The starting design is an 89-residue minibinder set against a PKD domain-containing protein from Haloterrigena salifodinae.

Target: MFTAYSGSVSDPTTGTVITNATVEVDDPMEGALWTVEYEINDSRNRTYEIEHYMIINGTPEYRWATTLDPDENTVSERIGVPSSEQEAERHQLRIVRNETGADPTVVDSVNVTVRAE

Starting design: VLEIFLKFLARRGSLGYFMRLMREFEREGLGEEVERFFEFILENIERLSARELEREARERFPRLSDKSVRRLLNFFQDFWYFVLEERRR

Co-folded model of the target and the binder:
């Protein structure tokens, strides 16, 4: 007997950058793999980052960020599966646009959940 | 620290993930960098914000790829959250 896991994703908040998102759990010892598909059409004088937050007690807690390559269309990373004391791990991925002279703007986001079944 | 780290690893999925991560770094000749990364985490995770920790990690470990830094940060921040929960008991 072993624990089964499943992944789920929310709809993107705007869909202006995120075109698709998935979460897969092939081998729980490898964790879960989220994948975000994106399209960046306006990278002149702008950069886009994806920021990763873990949701702890309903509050997003920053983990890291990485720059999105406008010539690519996917970004992926592994996260843990829920521990024996948790029914789910919840994460939020935010697409942040940076422009010279302006504050960073969250332009899209998606929630990612890994559940113990 | 060692005792509580072992307790964290005993949680479902943590040991397997850690062992695979270590094997990957050892194959790339970066085992010593991972050990130094753990020490860096222990020295700094309480006094730095998550953004400061990320910036310092990237500066101090230039041999680690962006992906490797993200994987190590994710793993050790999960560990530290576990430490904080244990302290509340």
């Amino acid at each position: 007997m072993f624990t089964a896991y499943s992944g789920s994703v929310s709809d993107p908040t705007t869909g202006t950058v995120i075109t698709n998102a998935t979460v897969e759990v092939d081998d729980p010892m490898e964790g879960a793999l989220w994948t975000v598909e994106y399209e960046i059409n306006d990278s002149r004088n702008r950069t886009y980052e994806i920021e990763h937050y873990m949701i702890i007690n309903g509050t997003p807690e920053y983990r890291w960020a990485t720059t999105l390559d406008p010539d690519e269309n996917t970004v992926s990373e592994r996260i843990g599966v829920p521990s024996s004391e948790q029914e789910a791990e919840r994460h939020q991925l935010r697409i942040v646009r940076n422009e010279t002279g302006a504050d960073p703007t969250v332009v899209d986001s998606v929630n990612v959940t890994v559940r113990a079944e | 620290v060692l005792e509580i780290f072992l307790k964290f690893l005993a949680r479902r999925g943590s040991l397997g993930y850690f062992m695979r991560l270590m094997r990957e770094f050892e194959r790339e000749g970066l085992g010593e960098e991972v050990e130094r990364f753990f020490e860096f985490i222990l020295e700094n995770i309480e006094r730095l914000s998550a953004r400061e920790l990320e910036r310092e990690a990237r500066e101090r470990f230039p041999r680690l790829s962006d992906k490797s830094v993200r994987r190590l940060l994710n793993f050790f921040q999960d560990f530290w959250y576990f430490v904080l929960e244990e302290r509340r008991r």

All structures and effects on binding described here are presumably reasonable estimates from structure prediction, and none has been measured.

The binder's fourth and fifth helices lie across the target's strands. On the fourth, R51 forms a salt bridge with target E51, while A50 and E54 meet target Y62. On the fifth, R70 rests on target W64 and T66 and pairs with target E77. The second helix reaches the target loop bearing M29 and E30, and binder R11 and R12 hydrogen-bond to target S83. Each mutant is compared with its parent, the best design up to that point.

The first mutant carries L15R, and computed binding is about unchanged. Neither leucine nor arginine at this second-helix position keeps a contact with the target, which may explain the indifference. The starting design remains the parent.

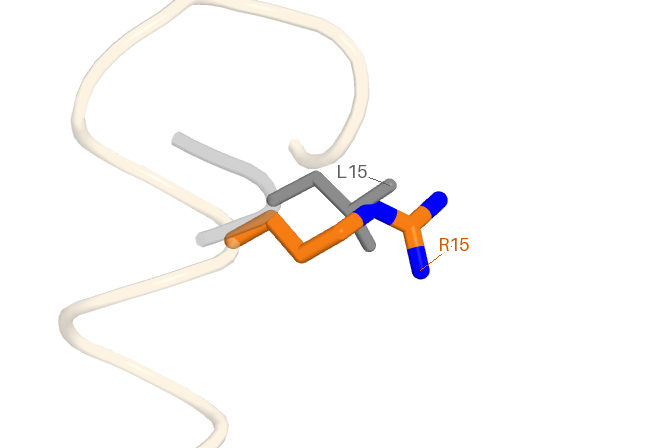
L15R, with no target residue near enough to draw; close-ups show the old side chain in gray, the new one in orange and target residues in blue. Only one of the repeated predictions is pictured each time, with dashes for its possible hydrogen bonds; the description keeps to bonds found in a majority of the models.

R12E is predicted to be tolerated, with no clear gain, and is not kept. Glutamate preserves this loop residue's hydrogen bonds to target T3 and Y5 but loses arginine's contacts with target S83 and S84. A positive charge seems unnecessary here.

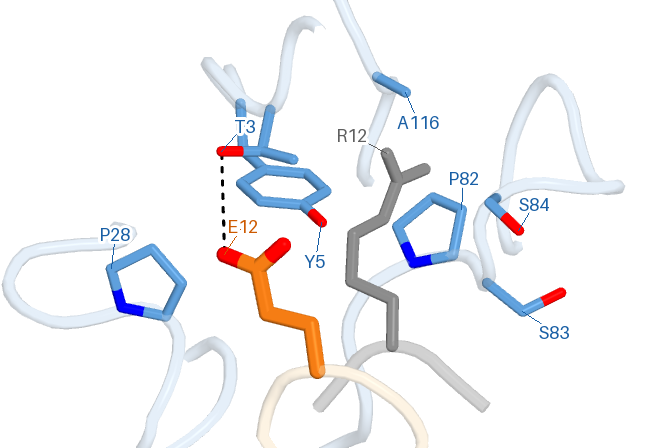
R12E with target T3, Y5, S83 and S84.

With A50S, predicted affinity stays about level. Serine sits against target Y62 as alanine does and adds a hydrogen bond to its backbone. That bond may only repay the cost of taking the hydroxyl out of water. Alanine stays.

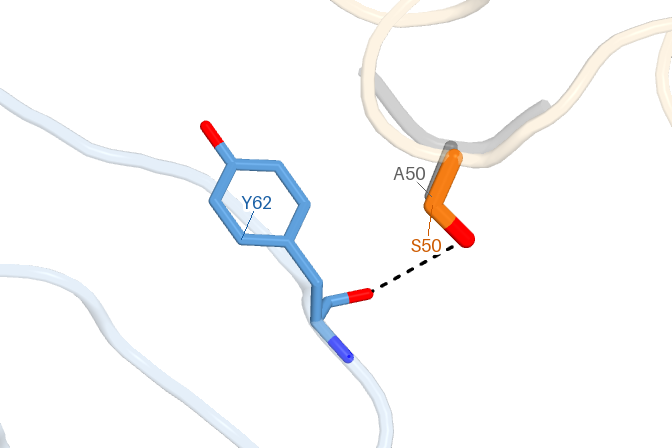
A50S beside target Y62.

R51Y is predicted to be severely damaging. In the parent, the arginine pairs with target E51, hydrogen-bonds to target Y53 and leans on target Y62. The mutant cannot be placed reliably on the target, so its contacts are unknown. Tyrosine cannot form the salt bridge, which suggests that arginine's charge and reach help anchor the fourth helix.

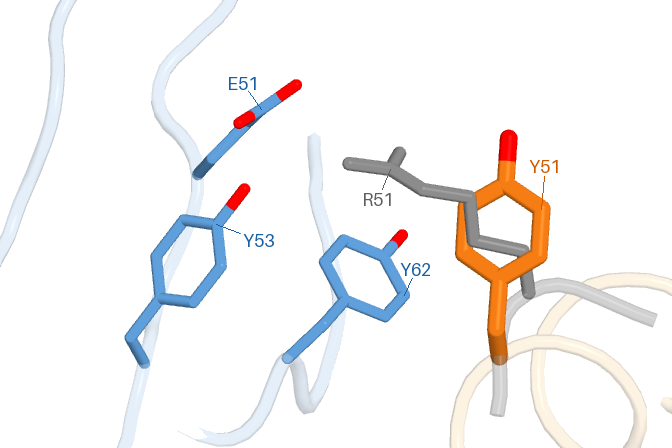
R51Y with target E51, Y53 and Y62.

For Y17W, the predicted effect is positive. Tyrosine's only steady contact is a backbone hydrogen bond to target M29. Tryptophan retains it and also lies against target E30, R78, I79 and G80, so the larger ring probably covers surface that tyrosine leaves unused. Binder G16 gains a backbone bond to target M29 and binder N74 a bond to target W64, although binder R12 loses several contacts. This mutant becomes the parent.

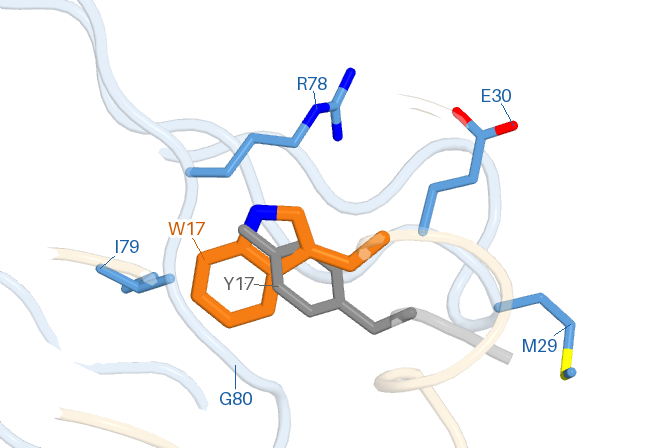
Y17W among target M29, E30, R78, I79 and G80.

L15R, now on the W17 parent, lowers predicted affinity. Both side chains only graze target M29. The neighboring binder loop gains contacts, including a salt bridge from R11 to target E89, so the contacts do not explain the decline. The substitution is dropped.

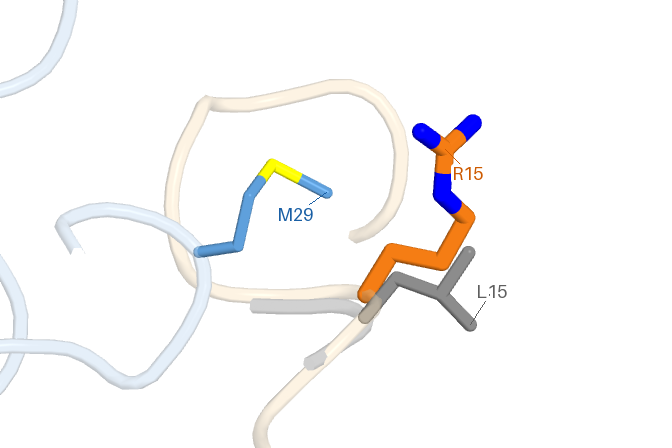
L15R near target M29.

Computed binding goes down with R71D. The fifth-helix arginine makes only marginal contact with target E77, but aspartate puts a negative charge beside that glutamate, and repulsion is a likely cause. Binder G16 and R70 also lose hydrogen bonds to the target backbone. The parent stands.

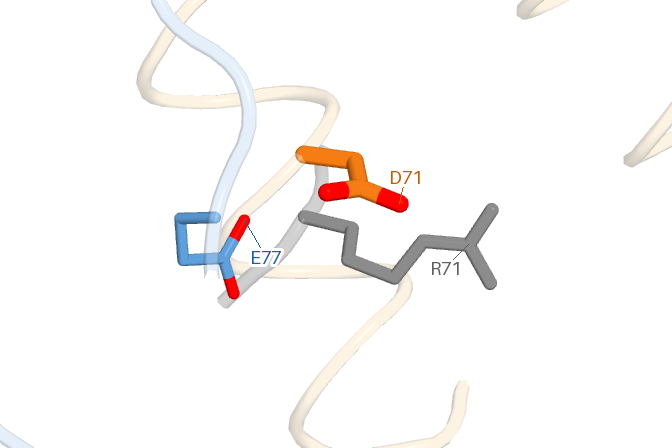
R71D beside target E77.

G16A and R71Y together are predicted to weaken binding. Alanine touches target M29 but lacks glycine's backbone bond to it, and binder W17 loses its own bond to that residue along with contact with target R78 and I79. Tyrosine only brushes target E77 and offers it no positive charge. Crowding at position 16, lost attraction at 71, or both could be responsible, and neither substitution is kept.

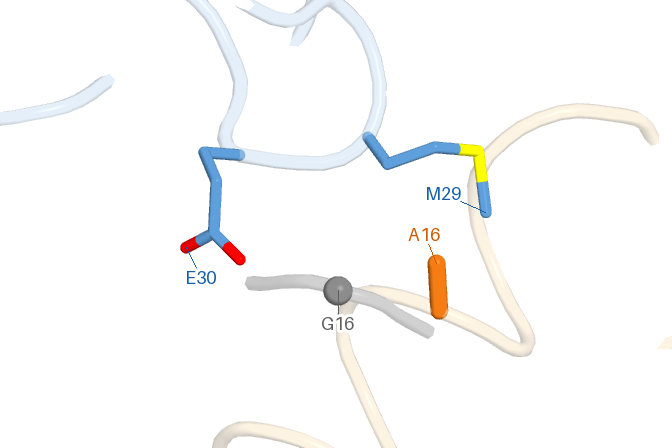
G16A with target M29 and E30.

The next mutant combines R70E and Q77W, and the predicted effect is negative. Glutamate still rests on target W64 and T66, but loses the bond to target S76 and turns a salt bridge with target E77 into a like-charge pairing. Tryptophan stays against target R63 without glutamine's hydrogen bond to its backbone. Binder K67 picks up a salt bridge to target E77, apparently too little to compensate. The pair is discarded, with each one's share unresolved.

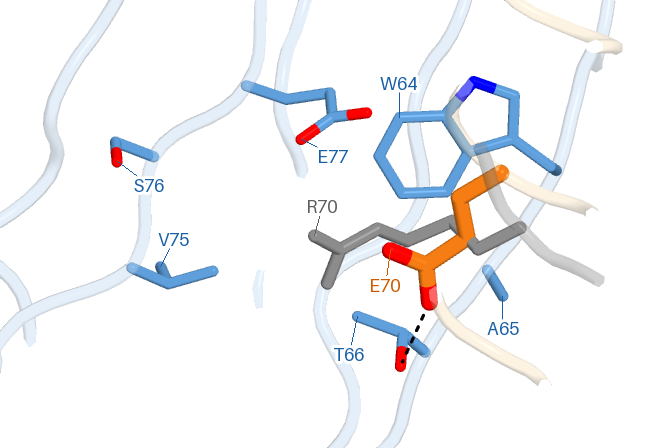
R70E with target W64, T66, S76 and E77.

Predicted affinity is far lower with A50L and E54D, and the mutant has no dependable docked position. In the parent, alanine fits against target Y62, while glutamate hydrogen-bonds to target Y62 and the backbone of A65 and lies on target W64. Leucine may be too bulky for a spot that accepts serine, or aspartate too short to make those bonds. Both are left behind.

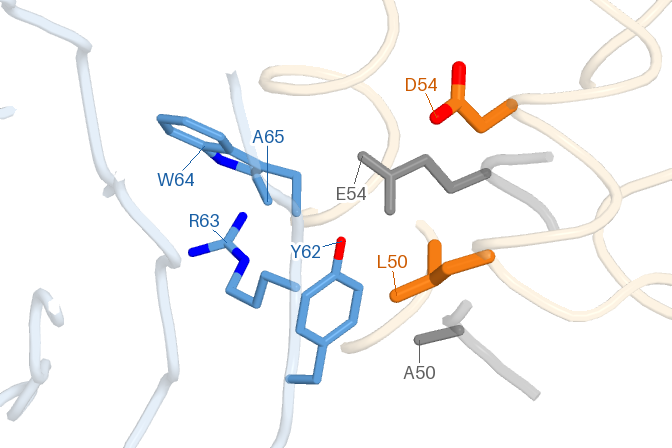
A50L and E54D with target Y62, R63, W64 and A65.

R70N with D78F sends computed binding sharply down. Asparagine still touches target W64 and bonds to the backbone of target A65, but gives up the salt bridge with target E77, and binder N74 loses that glutamate too. Phenylalanine removes a like-charge pairing with target E89 and meets target M54 and H91, which looks favorable in itself. Losing R70 is therefore the likelier cause, though it is not tested alone. The parent is unchanged.

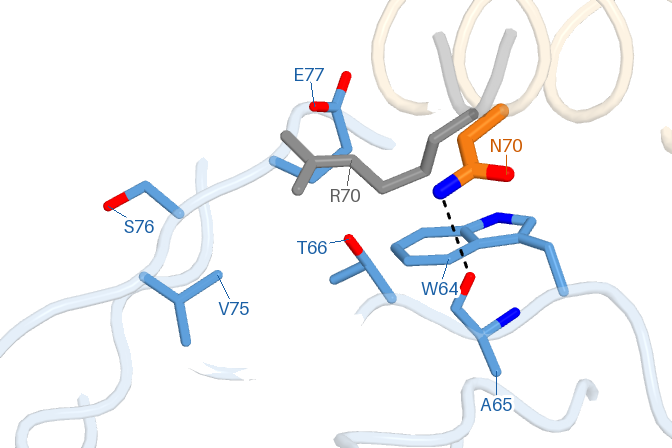
R70N with target W64, A65, T66, S76 and E77.

S14R paired with L15R is predicted to strengthen binding. Serine merely skims target M29, whereas R14 extends to target I79 and G80. R15 remains at the edge of target M29, and binder W17 gives up its contacts with target M29 and G80. Since L15R alone is unfavorable on this same parent, S14R probably supplies the gain, perhaps helped by its neighbor. Both pass into the new parent.

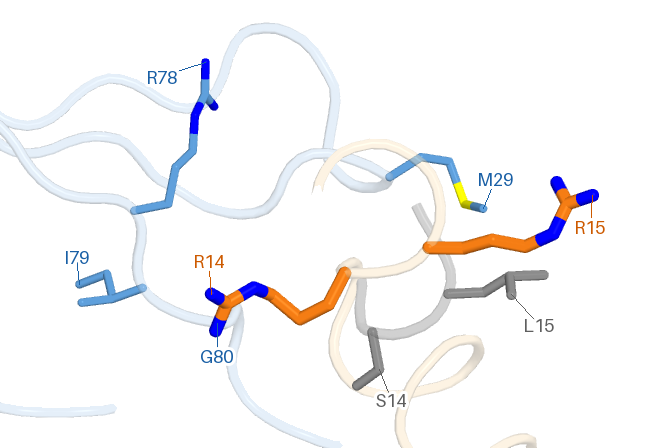
S14R and L15R with target M29, R78, I79 and G80.

Q77H raises predicted affinity. Like glutamine, histidine lies against target R63 and bonds to its backbone, though it drops the bond to that side chain. Its flat ring may suit the arginine well, and binder W17 regains its contacts with target M29 and G80, but the local contacts offer no clear explanation. H77 is carried forward.

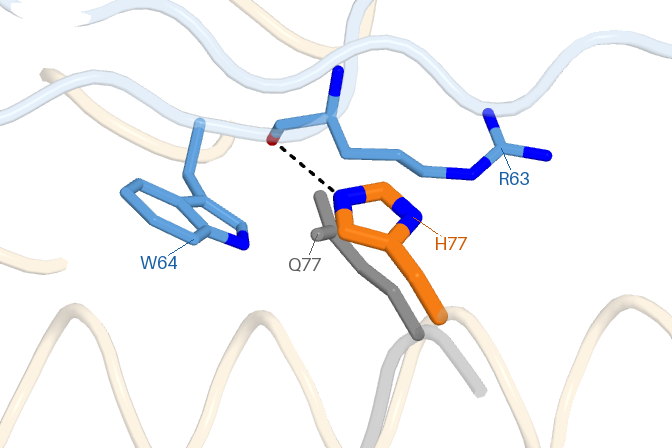
Q77H with target R63 and W64.

L30A is predicted to be advantageous. Neither residue at this third-helix position holds a contact with the target, and the only addition is that binder N74 again touches target E77. Any benefit is presumably indirect, perhaps through the way the helices settle together. This mutant is the new parent.

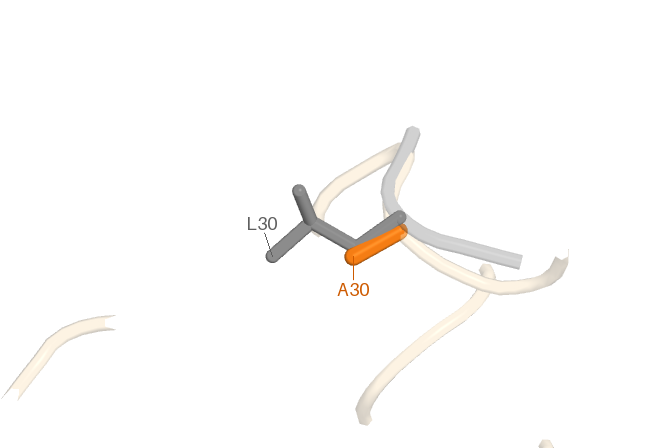
L30A, with no target residue near enough to draw.

R71D, repeated on this parent, has a strongly negative predicted effect. Aspartate again sets its charge near target E77. Binder R70 and N74 lose their bonds to the backbone of target S76 and R78, respectively, consistent with repulsion disturbing the helix along that strand. Arginine is retained.

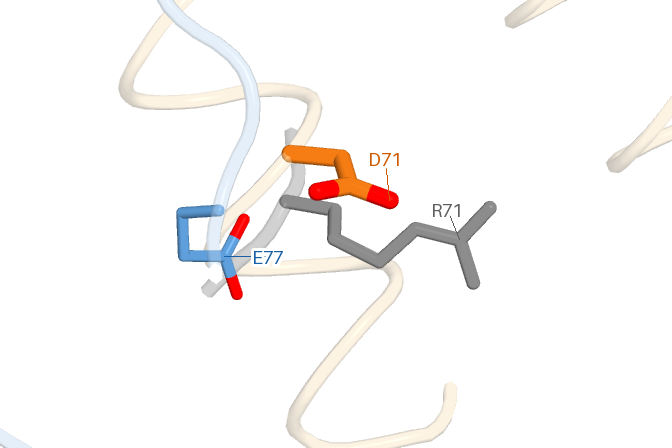
R71D next to target E77.

With R71F, computed binding falls steeply. Phenylalanine, like arginine, hardly reaches target E77, while binder R14 loses target G80 and binder W17 loses target E30 and R78. A neutral ring brings no charge repulsion, so the variants at 71 together suggest that the positive charge itself is useful, even without a steady salt bridge. The parent is kept.

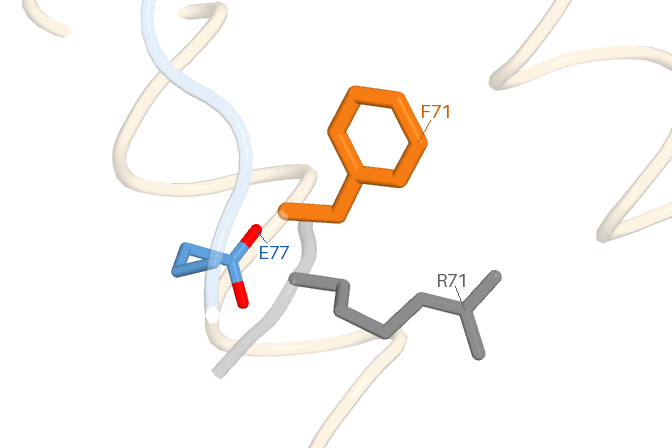
R71F next to target E77.

The best design overall carries S14R, L15R, Y17W, L30A and Q77H. Its predicted binding is far better than that of the start, and its interface is modelled with confidence.

Final design: VLEIFLKFLARRGRRGWFMRLMREFEREGAGEEVERFFEFILENIERLSARELEREARERFPRLSDKSVRRLLNFFHDFWYFVLEERRR

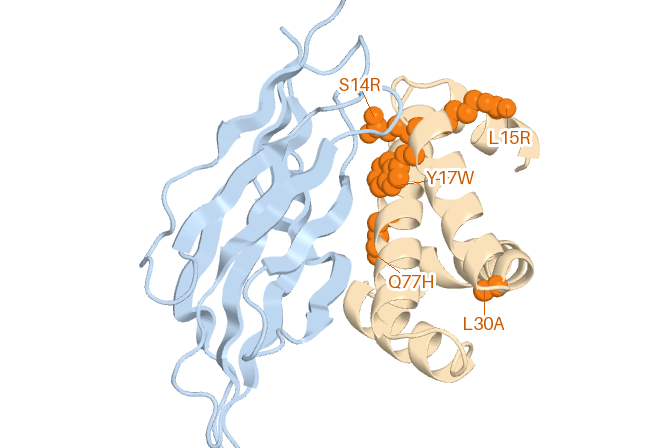
The final complex, with the target in pale blue, the binder in pale orange and side chains that differ from the start as orange spheres.

The predictions favor a binder that meets this target's acidic residues with arginines. Binder R51 pairs with target E51, and R70 and R71 face target E77, although the evidence for R70 comes only from double mutants. In the final model, binder R14 also bridges to target E89, and binder R20 and R23 to target E30.

Around these charges, the predictions favor tryptophan at binder 17 to cover target E30 and R78 through G80, and histidine at binder 77 against target R63. Target Y62 and W64 appear well served by a small residue at binder 50, a long glutamate at 54 and the hydrogen-bonding N74. Glycine at binder 16 allows a backbone bond to target M29. Alanine is preferred to leucine at binder 30, away from the interface, while position 12 accepts either charge and the effect at 15 depends on context.

The changes to avoid, on these predictions, are acidic residues near target E77 and aromatic rings in place of binder R51 or R71. Added bulk at binder 16 or 50 and a shorter side chain at 54 also deserve caution, though each appears only alongside another substitution.